Client: The target is a dinitrogenase iron-molybdenum cofactor biosynthesis domain-containing protein from Arcticibacter, possibly one domain of a longer chain. Target sequence: MIIGIAIQENVLYSRIHRQFGRCPWFAIYDSSSDELTYVKNAEQDSVKDAGLNVASMLIAEGVTKVVAGRFGILTADYLREQRVQMIIPLKDEMTLEGLLENINPARVSKQKL
The binder is an antibody Fv, with a heavy chain (HC) and a light chain (LC). Starting design: VH: QVQLVQSGAEVKKPGSSVKVSCKASGGTLRRSTISWVRQAPGQGLEWMGWIDLSNGETNYAQKFQGRVIITADESSNTAYMELNSLKSEDTAVYYCAKALGKEIIAGKVYILPWFRIWGQGTMVTVSS VL: DIVLTQTPLSLPVSLGDQASISCRSSQSLLGSDGNNYLHWYLQKPGQSPKLLIYKASNRFSGVPDRFSGSGSGTDFTLKISRVEAEDLGVYFCSQDSEYSRPTFGAGTKLELK

Backbone model:
């Protein structure tokens, strides 16, 4: 499963960003490999179609689920048409690390120093 | 949870080659970056190179250029490091390690060798 | 390639002490994204290294909050507020800046007096 996550910063403690198309960064997480990729959002300041362009980019990366605080109507229609699940976190303070731990409970480190 | 399991210890003669395997379990190596790092007895860590399984690209430390070959077989979920023309100073523990991830900025890819997951290590002893 | 110089090479402590380890880089590790690409590892005897701090100041998942990293550019510090027995071992800094292939510091051995 590959999931695209709108985030504020390119670190694990980042908050999930409220706006899908206007976030500074995306995290692309592949749960099968536990691989995490940070992508700087080239569309953050686009005049129009930011959400659609981002959705298209994420779909090209194999993303089947996306996480953000909200999605624009046209973007949501496009994502639904492409069969990409939209997920809105229940908690405003959700972090990238917390979300990844929910997706893959084995990430909760049993590692002690 | 992804774990990296390496092949067993080896004893080699000078001038020969060694090929160490690094198999992932509990997940796939798909889209992963795998680095090889060695540590001579009582010494520090020395990065040897990496392979990016997303595109097959490799990058080698200058010290090992021409002697090291890093490969991967995604179908067997295994990465390999081959070191040729062995010398006694190549006696070390060899680790494979999975990077935390990548960063993409303006179309450029930066591989982040934040070695979150390490193999158990493979002792290679080179002696006459 | 970038040289990382750690000081001290040996740091004798009593349990409960504060410990401070320095890593100095031959070139700036500040990336174009504003992050410092310096990381800290702990290696206990007979074990593989474990990631503690990434991008100078971010604790990795499961790392106790008694560990903190700071610094920018060429000068970096790892601090342990209260040393515990499980913290003993060799600490390495590493870099993966865009200007160099990855390199490691020589290590700092944290040991009991």
How does it sit on the target?

Consultant: Every structure here is predicted, and every verdict on binding is calculated from those models, not measured. Residues are numbered sequentially along each chain, not by an antibody scheme.

In the model, CDR-H3 does most of the work. HC Lys102 and HC Ile104 pair backbone to backbone with a target strand, at Leu36, Tyr38 and Lys40. HC Ile104 also rests its side chain on target Thr37 and Val39, and HC Ile105 covers target Trp25. Around them, basic residues meet acidic ones: HC Arg30 with target Asp30, HC Lys98 with Glu35 and HC Arg116 with Asp34, although HC Arg116 also lies near target Arg107, a like charge. The light chain holds the loop at target Asn10 and Leu12, and its framework surrounds Leu113 near the target's C-terminal end.

Client: Trial 1 takes HC Lys102, in the middle of CDR-H3, and applies HC K102F. Is binding to the target enhanced by this variant?

Consultant: No, it is predicted to be strongly diminished, so Lys102 stays. In the working design, Lys102 holds the target strand through backbone hydrogen bonds with Leu36 and Tyr38. With Phe102, the model no longer settles on a trustworthy pose, so there are no new contacts to interpret. The edit removes a positive charge and adds a bulky aromatic ring, and either could be harmful, but the contacts don't say which.

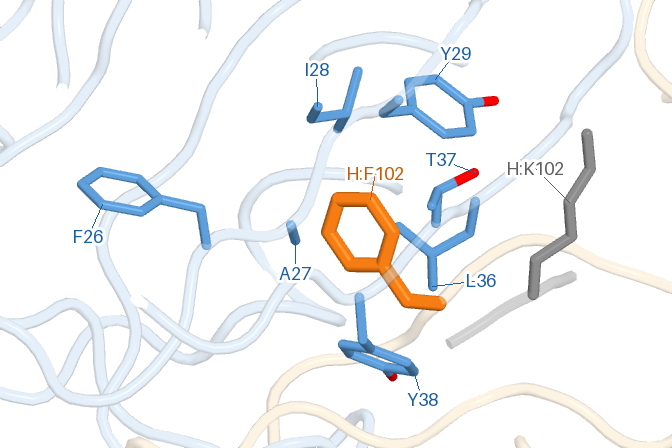
Close-up of HC K102F laid onto the earlier pose, with the old side chain in gray, the new one in orange and target residues, including Leu36, Thr37 and Tyr38, in blue. Each close-up shows one of several predicted models, with close polar atoms joined by dashes; some don't hold up in repeat predictions, and the text doesn't count them.

Client: Trial 2 moves two residues back in the same loop, to HC Leu100, with HC L100F. True or false: the binder no longer binds the target as well as the working design.

Consultant: False; it is predicted to bind far better, and Phe100 is carried forward. Leu100 merely grazes target Leu36. Phe100 lies against Leu12, Leu36 and Tyr38 together, and HC Leu112 now also touches Tyr38. The likely reason is size and character: a larger, aromatic side chain covers more of this mostly nonpolar patch.

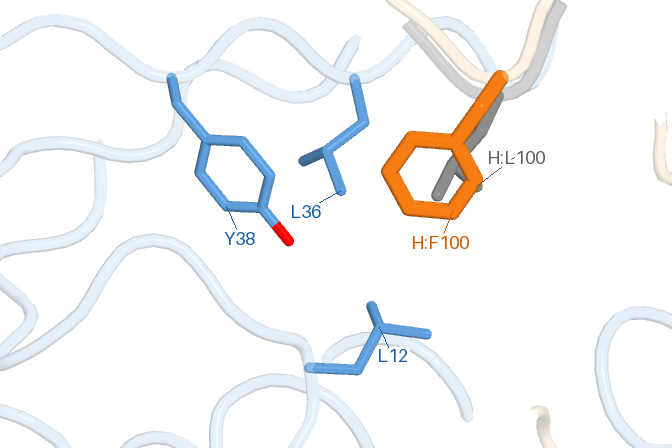
Close-up of HC L100F with target residues Leu12, Leu36 and Tyr38.

Client: Trial 3 turns to HC Ile104, also in CDR-H3, and puts a charge in place of a greasy side chain: HC I104R. Assuming the variant were built, would it beat the working design at binding the target?

Consultant: Most likely, yes; the prediction favors it, and Arg104 joins the working design. The backbone pairing with target Tyr38 and Lys40 survives, as does the packing on Val39. Contact with Thr37 passes from residue 104 to HC Lys102, and HC Glu103 shifts its packing from Tyr38 to Trp25. What is new is a salt bridge from Arg104 to target Glu61. That attraction between opposite charges plausibly outweighs what isoleucine offered.

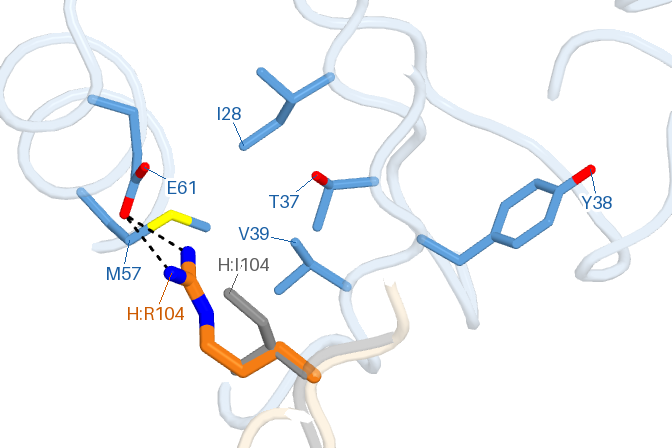
Close-up of HC I104R with target residues Thr37, Tyr38, Val39 and Glu61.

Client: Trial 4 returns to position 100, now a phenylalanine, and strips the side chain away with HC F100G. Is binding to the target enhanced?

Consultant: No, binding is predicted to be diminished, so Phe100 stays. Phe100 covers target Leu12, Leu36 and Tyr38; Gly100 does little more than brush Leu36. There is some compensation, as HC Ser32 gains a hydrogen bond to target Glu35 and HC Glu103 moves its packing from Trp25 back to Tyr38. The simplest inference is that glycine, having no side chain, leaves the nonpolar patch uncovered.

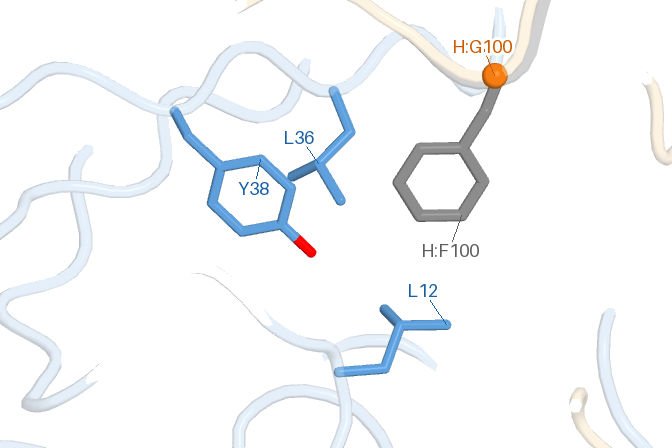
Close-up of HC F100G with target residues Leu12, Leu36 and Tyr38.

Client: Trial 5 combines four edits: HC T33V+V109T, in CDR-H1 and CDR-H3, and LC L29V+S100G, in CDR-L1 and CDR-L3. True or false: the binder no longer binds the target as well as the working design.

Consultant: False; it is predicted to bind better, and all four edits are carried forward. The contacts don't explain why. HC residue 33 lies near target Glu35 before and after, without a firm contact, and the other three positions don't reach the target in either model. Two light-chain hydrogen bonds even disappear, from LC Asp33 to target Asn10 and from LC Tyr54 to the backbone of Leu12. An indirect effect within the antibody is possible, but nothing here shows which edit matters.

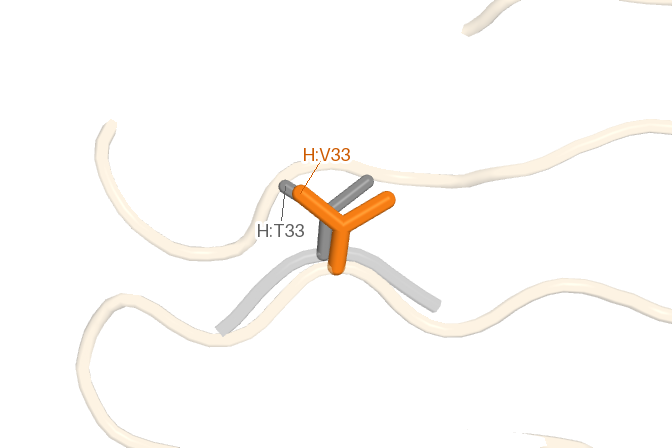
Close-up of HC T33V, with no target residue near enough to be drawn.

Client: Trial 6 is a single edit in CDR-L3, LC P102L. Assuming the variant were built, would it beat the working design at binding the target?

Consultant: Probably not; the two are predicted to be about even, and Pro102 stays. Neither proline nor leucine reaches the target here, which fits the flat result. Elsewhere, LC Lys50 gains a hydrogen bond to the backbone of target Lys112, while HC Arg31 loses one to the backbone of Glu61.

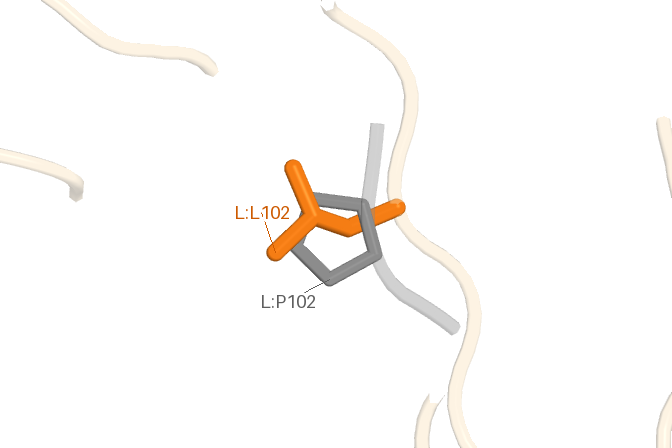
Close-up of LC P102L, with no target residue near enough to be drawn.

Client: Trial 7 is in CDR-L2, where LC F60Y adds a hydroxyl to an aromatic ring. Is binding to the target enhanced?

Consultant: No, predicted binding is essentially unaltered, and Phe60 stays. Phe60 has only loose contact with target Leu12 and Tyr13, and Tyr60 has the same kind of contact with Leu12 alone. The added hydroxyl finds no partner on the target, which may be why little changes. Away from the edit, HC Arg116 picks up a hydrogen bond to the backbone of target Asp34.

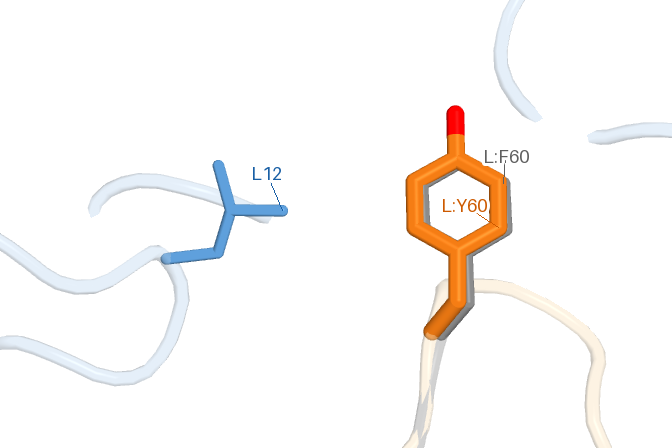
Close-up of LC F60Y with target residue Leu12.

Client: Trial 8 goes back to CDR-L3 and swaps an aromatic for an acid, LC Y99D. True or false: the binder no longer binds the target as well as the working design.

Consultant: False; it is predicted to bind about as well, though no better, so Tyr99 stays. Even this drastic change of chemistry has little to act on, because residue 99 makes no lasting contact with the target in either form. The one difference listed is a hydrogen bond from LC Tyr54 to the backbone of target Leu12.

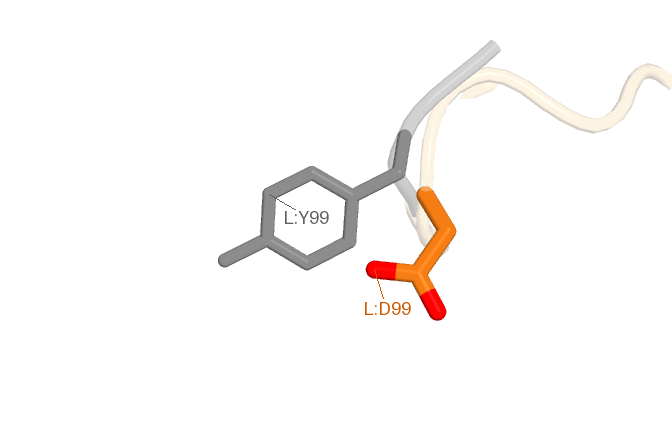
Close-up of LC Y99D, with no target residue near enough to be drawn.

Client: Trial 9 tries LC G31H, giving CDR-L1 a sizeable side chain where it had none. Assuming the variant were built, would it beat the working design at binding the target?

Consultant: Probably not; the prediction puts them about level, and Gly31 stays. His31 doesn't engage the target any more than glycine does. At a distance, HC Arg31 trades its hydrogen bond to the backbone of target Glu61 for a salt bridge with Asp30, and LC Asn58 gains a hydrogen bond to Tyr13. These changes bring no net predicted gain.

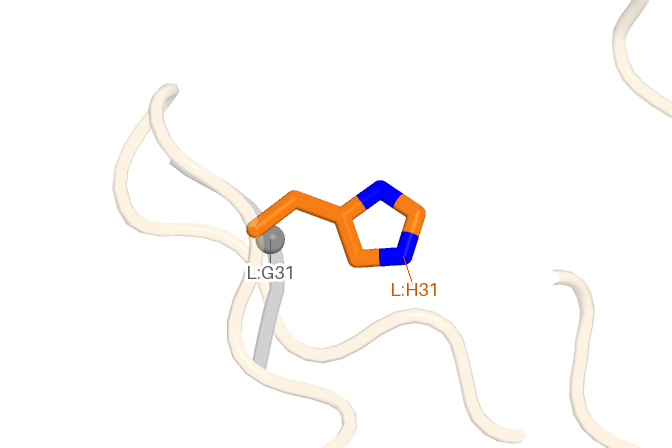
Close-up of LC G31H, with no target residue near enough to be drawn.

Client: Trial 10 revisits HC Lys102, this time with a smaller nonpolar residue: HC K102V. Is binding to the target enhanced?

Consultant: No, it is predicted to be strongly diminished, and Lys102 stays. Yet Val102 keeps the backbone hydrogen bonds with target Leu36 and Tyr38 and still packs against Thr37. The light chain even gains hydrogen bonds to Gln111, Tyr13 and the backbone of Leu12. The losses are on the heavy chain: Val2 leaves Ser33, Arg31 lets go of the backbone of Glu61, and Glu103 leaves Trp25. Phenylalanine and valine both remove the lysine's positive charge, so that charge may matter, but no direct contact proves it.

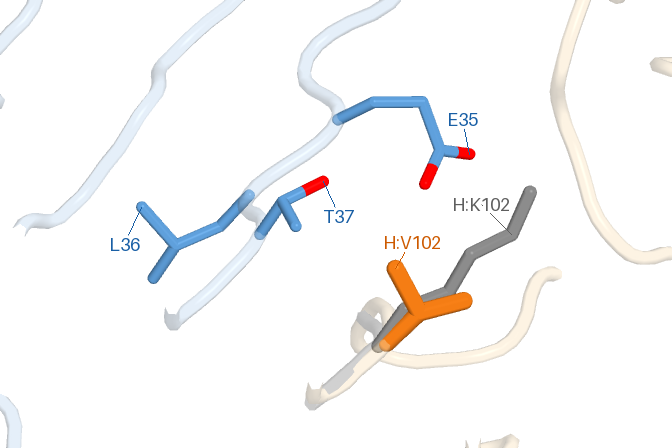
Close-up of HC K102V with target residues Glu35, Leu36 and Thr37.

Client: Trial 11 makes four edits at once: HC T28V+F100L+R104Y and LC R59S. True or false: the binder no longer binds the target as well as the working design.

Consultant: True, it is predicted to bind far less well, and none of the four is kept. The model yields no dependable pose, so only the old contacts can be read. Phe100 covers Leu12, Leu36 and Tyr38, and Arg104 forms the salt bridge with Glu61. HC Thr28 and LC Arg59 contribute backbone hydrogen bonds, to Ser32 and Tyr13. Losing the arginine's charge is one plausible cause, but the four edits can't be separated.

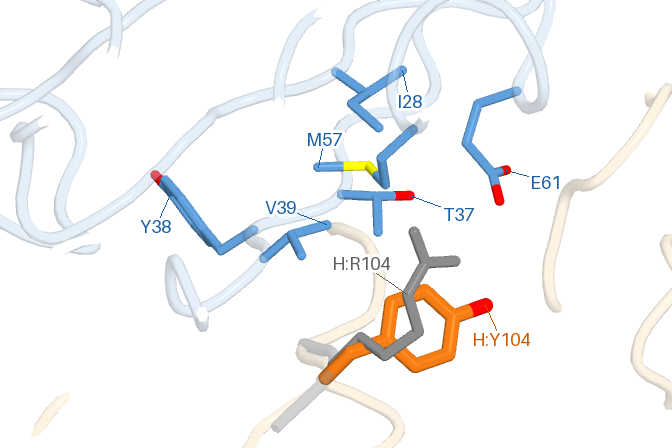
Close-up of HC R104Y with target residues Tyr38, Val39 and Glu61.

Client: Trial 12 also makes four edits, all on the heavy chain: HC R30N+K98S+F100V+G101V. Assuming the variant were built, would it beat the working design at binding the target?

Consultant: Probably not; it is predicted to fall far short, and the working design is unchanged. Again no reliable pose emerges. In the working design, Arg30 pairs with target Asp30, while Lys98 pairs with Glu35 and hydrogen-bonds to the backbone of Ser33 and Asp34. Phe100 covers its nonpolar patch, and Gly101 passes close to Glu35 and Leu36. Removing two positive charges that face acidic residues is a likely part of the trouble, though the trial can't isolate it.

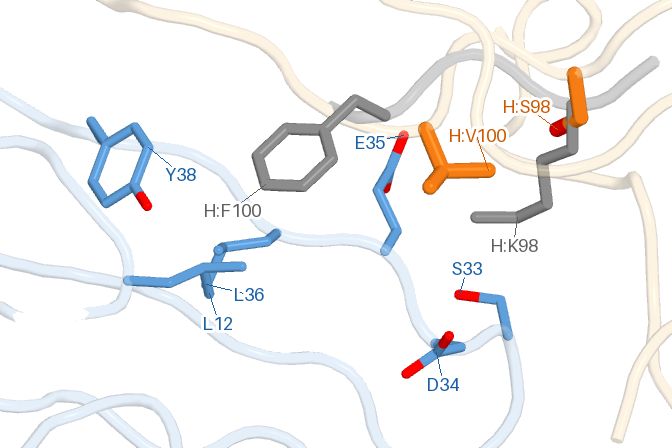
Close-up of HC K98S and F100V with target residues including Leu12, Asp34, Glu35 and Leu36.

Client: Trial 13 isolates CDR-L2 residue 59 with LC R59L. Is binding to the target enhanced?

Consultant: No, it is predicted to stay essentially unaltered, and Arg59 remains. Its contact is a hydrogen bond from its own backbone to target Tyr13, and Leu59 loses it. Other contacts appear: LC Asn58 bonds to Tyr13, LC Tyr54 to the backbone of Leu12, and HC Arg31 to Asp30 in place of the backbone of Glu61. Those gains may offset the loss.

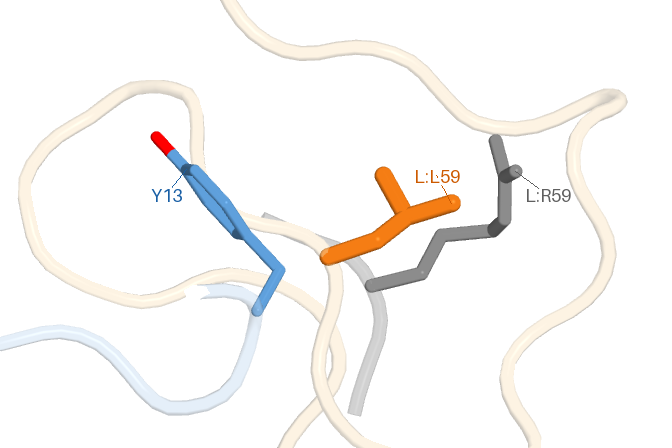
Close-up of LC R59L with target residue Tyr13.

Client: Trial 14 spreads four edits over both chains: HC S32R+G101A+R116P and LC Y54S. True or false: the binder no longer binds the target as well as the working design.

Consultant: True, it is predicted to bind less well, so none is kept. Some contacts improve: Arg32 hydrogen-bonds to the backbone of target Ser33, Ala101 packs on Leu36, and HC Arg31 pairs with Asp30. Against that, Pro116 can't form the salt bridge that Arg116 makes with Asp34, and offers only a backbone hydrogen bond to Gln111. Ser54 loses touch with Leu12 and Tyr13. HC Lys98 also drops its bond to the backbone of Ser33, and HC Phe100 comes away from Leu36. The lost charge pair may contribute, but the share of each edit is unknown.

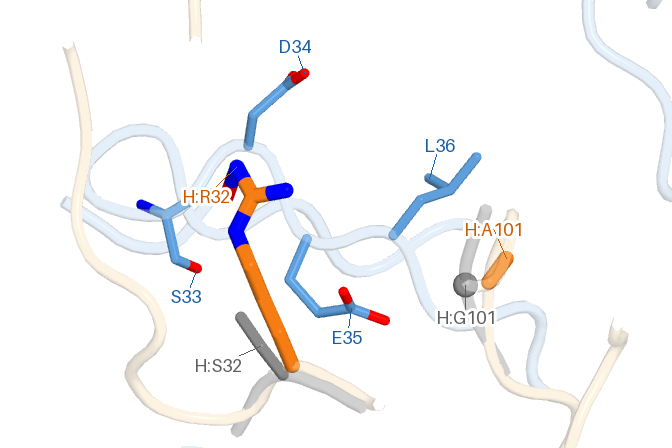
Close-up of HC S32R and G101A with target residues Ser33, Asp34, Glu35 and Leu36.

Client: Trial 15 is a single edit in CDR-H1, HC T28D. Assuming the variant were built, would it beat the working design at binding the target?

Consultant: Probably not; they are predicted to be about even, and Thr28 stays. Asp28 keeps the backbone pairing with target Ser32, adds a side-chain hydrogen bond to the same serine, and packs on Ser32 and Ser33. The contacts look richer, yet the prediction doesn't reward them, and nothing in the model clearly says why.

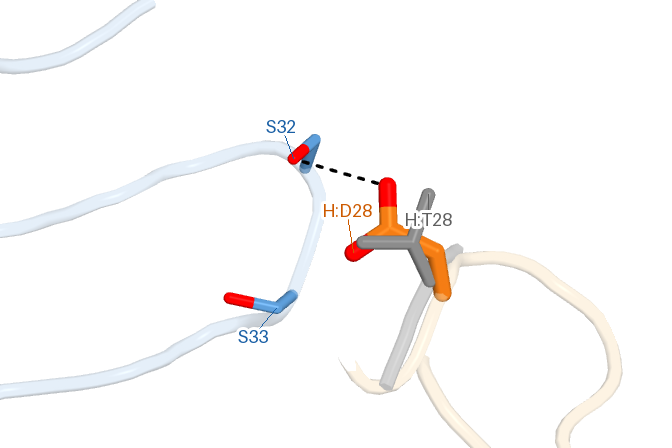
Close-up of HC T28D with target residues Ser32 and Ser33.

Client: Trial 16 makes four edits: HC T28S+S32L in CDR-H1 and LC S97D+Y99S in CDR-L3. Is binding to the target enhanced?

Consultant: No, it is predicted to be diminished, and the working design stands. Ser28 keeps the backbone pairing with Ser32, and Leu32 packs on target Ser33 and Glu35, where Ser32 of the heavy chain only skims them. The two light-chain positions still don't touch the target. Meanwhile, HC Arg30 loses its salt bridge with Asp30, HC Arg31 its bond to the backbone of Glu61, and HC Lys98 its bond to the backbone of Ser33. A nonpolar leucine suits this polar, acidic surface poorly, which may play a part, but the edits came together.

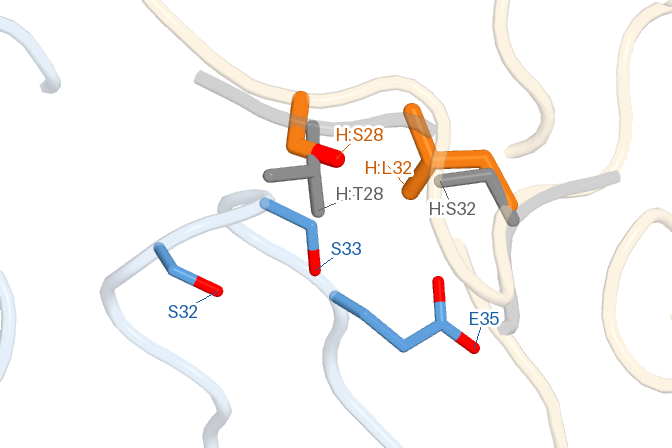
Close-up of HC T28S and S32L with target residues Ser32, Ser33 and Glu35.

Client: Which design is the overall best, and what does it carry?

Consultant: The working design from trial 5 is the overall best, predicted to bind far better than the start. It carries HC T33V+L100F+I104R+V109T and LC L29V+S100G. Final design: VH: QVQLVQSGAEVKKPGSSVKVSCKASGGTLRRSVISWVRQAPGQGLEWMGWIDLSNGETNYAQKFQGRVIITADESSNTAYMELNSLKSEDTAVYYCAKAFGKERIAGKTYILPWFRIWGQGTMVTVSS VL: DIVLTQTPLSLPVSLGDQASISCRSSQSVLGSDGNNYLHWYLQKPGQSPKLLIYKASNRFSGVPDRFSGSGSGTDFTLKISRVEAEDLGVYFCSQDSEYGRPTFGAGTKLELK

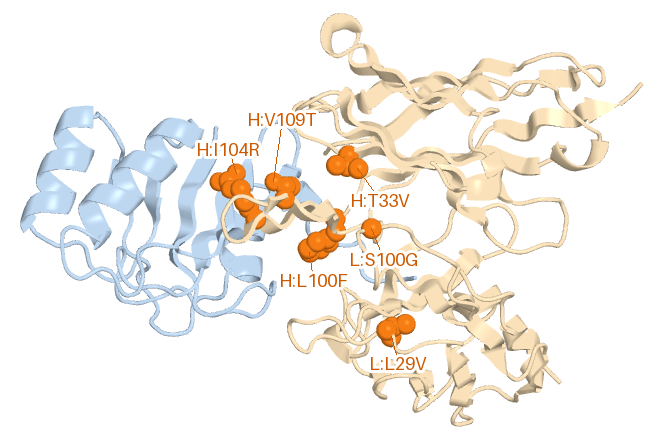
The whole final complex, with the target in pale blue, the binder in pale orange and the side chains that differ from the start as orange spheres.

Client: So what does this target want from a binder?

Consultant: The predictions favor a CDR-H3 that pairs with the target strand at Leu36, Tyr38 and Lys40 and presents the right side chains along it. Position 100 wants a large aromatic: phenylalanine beats both leucine and glycine in single-edit trials. Position 104 favors arginine, which can reach Glu61 while still packing on Val39; tyrosine there fails only in company, so that warning is weaker. Position 102 should stay lysine, since phenylalanine and valine are each predicted to be much worse, even though the contacts don't fully show why.

Around that core, the acidic residues Asp30, Asp34 and Glu35 call for positive charge, supplied by HC Arg30, Arg116 and Lys98. Keeping all three is sensible, but they are only ever replaced in groups, so their separate worth is untested. The light-chain framework around Leu113 is never edited, so the models show its contacts but not its importance.

Other places look forgiving. HC Thr28 accepts aspartate, and LC positions 31, 59, 60, 99 and 102 each take a single edit with little predicted change, which makes them poor places to seek large gains. What to avoid is trimming the aromatic at HC 100, replacing HC Lys102 with a nonpolar residue, or removing several charged contacts at once. And a longer list of contacts, as with HC T28D, doesn't by itself promise better predicted binding.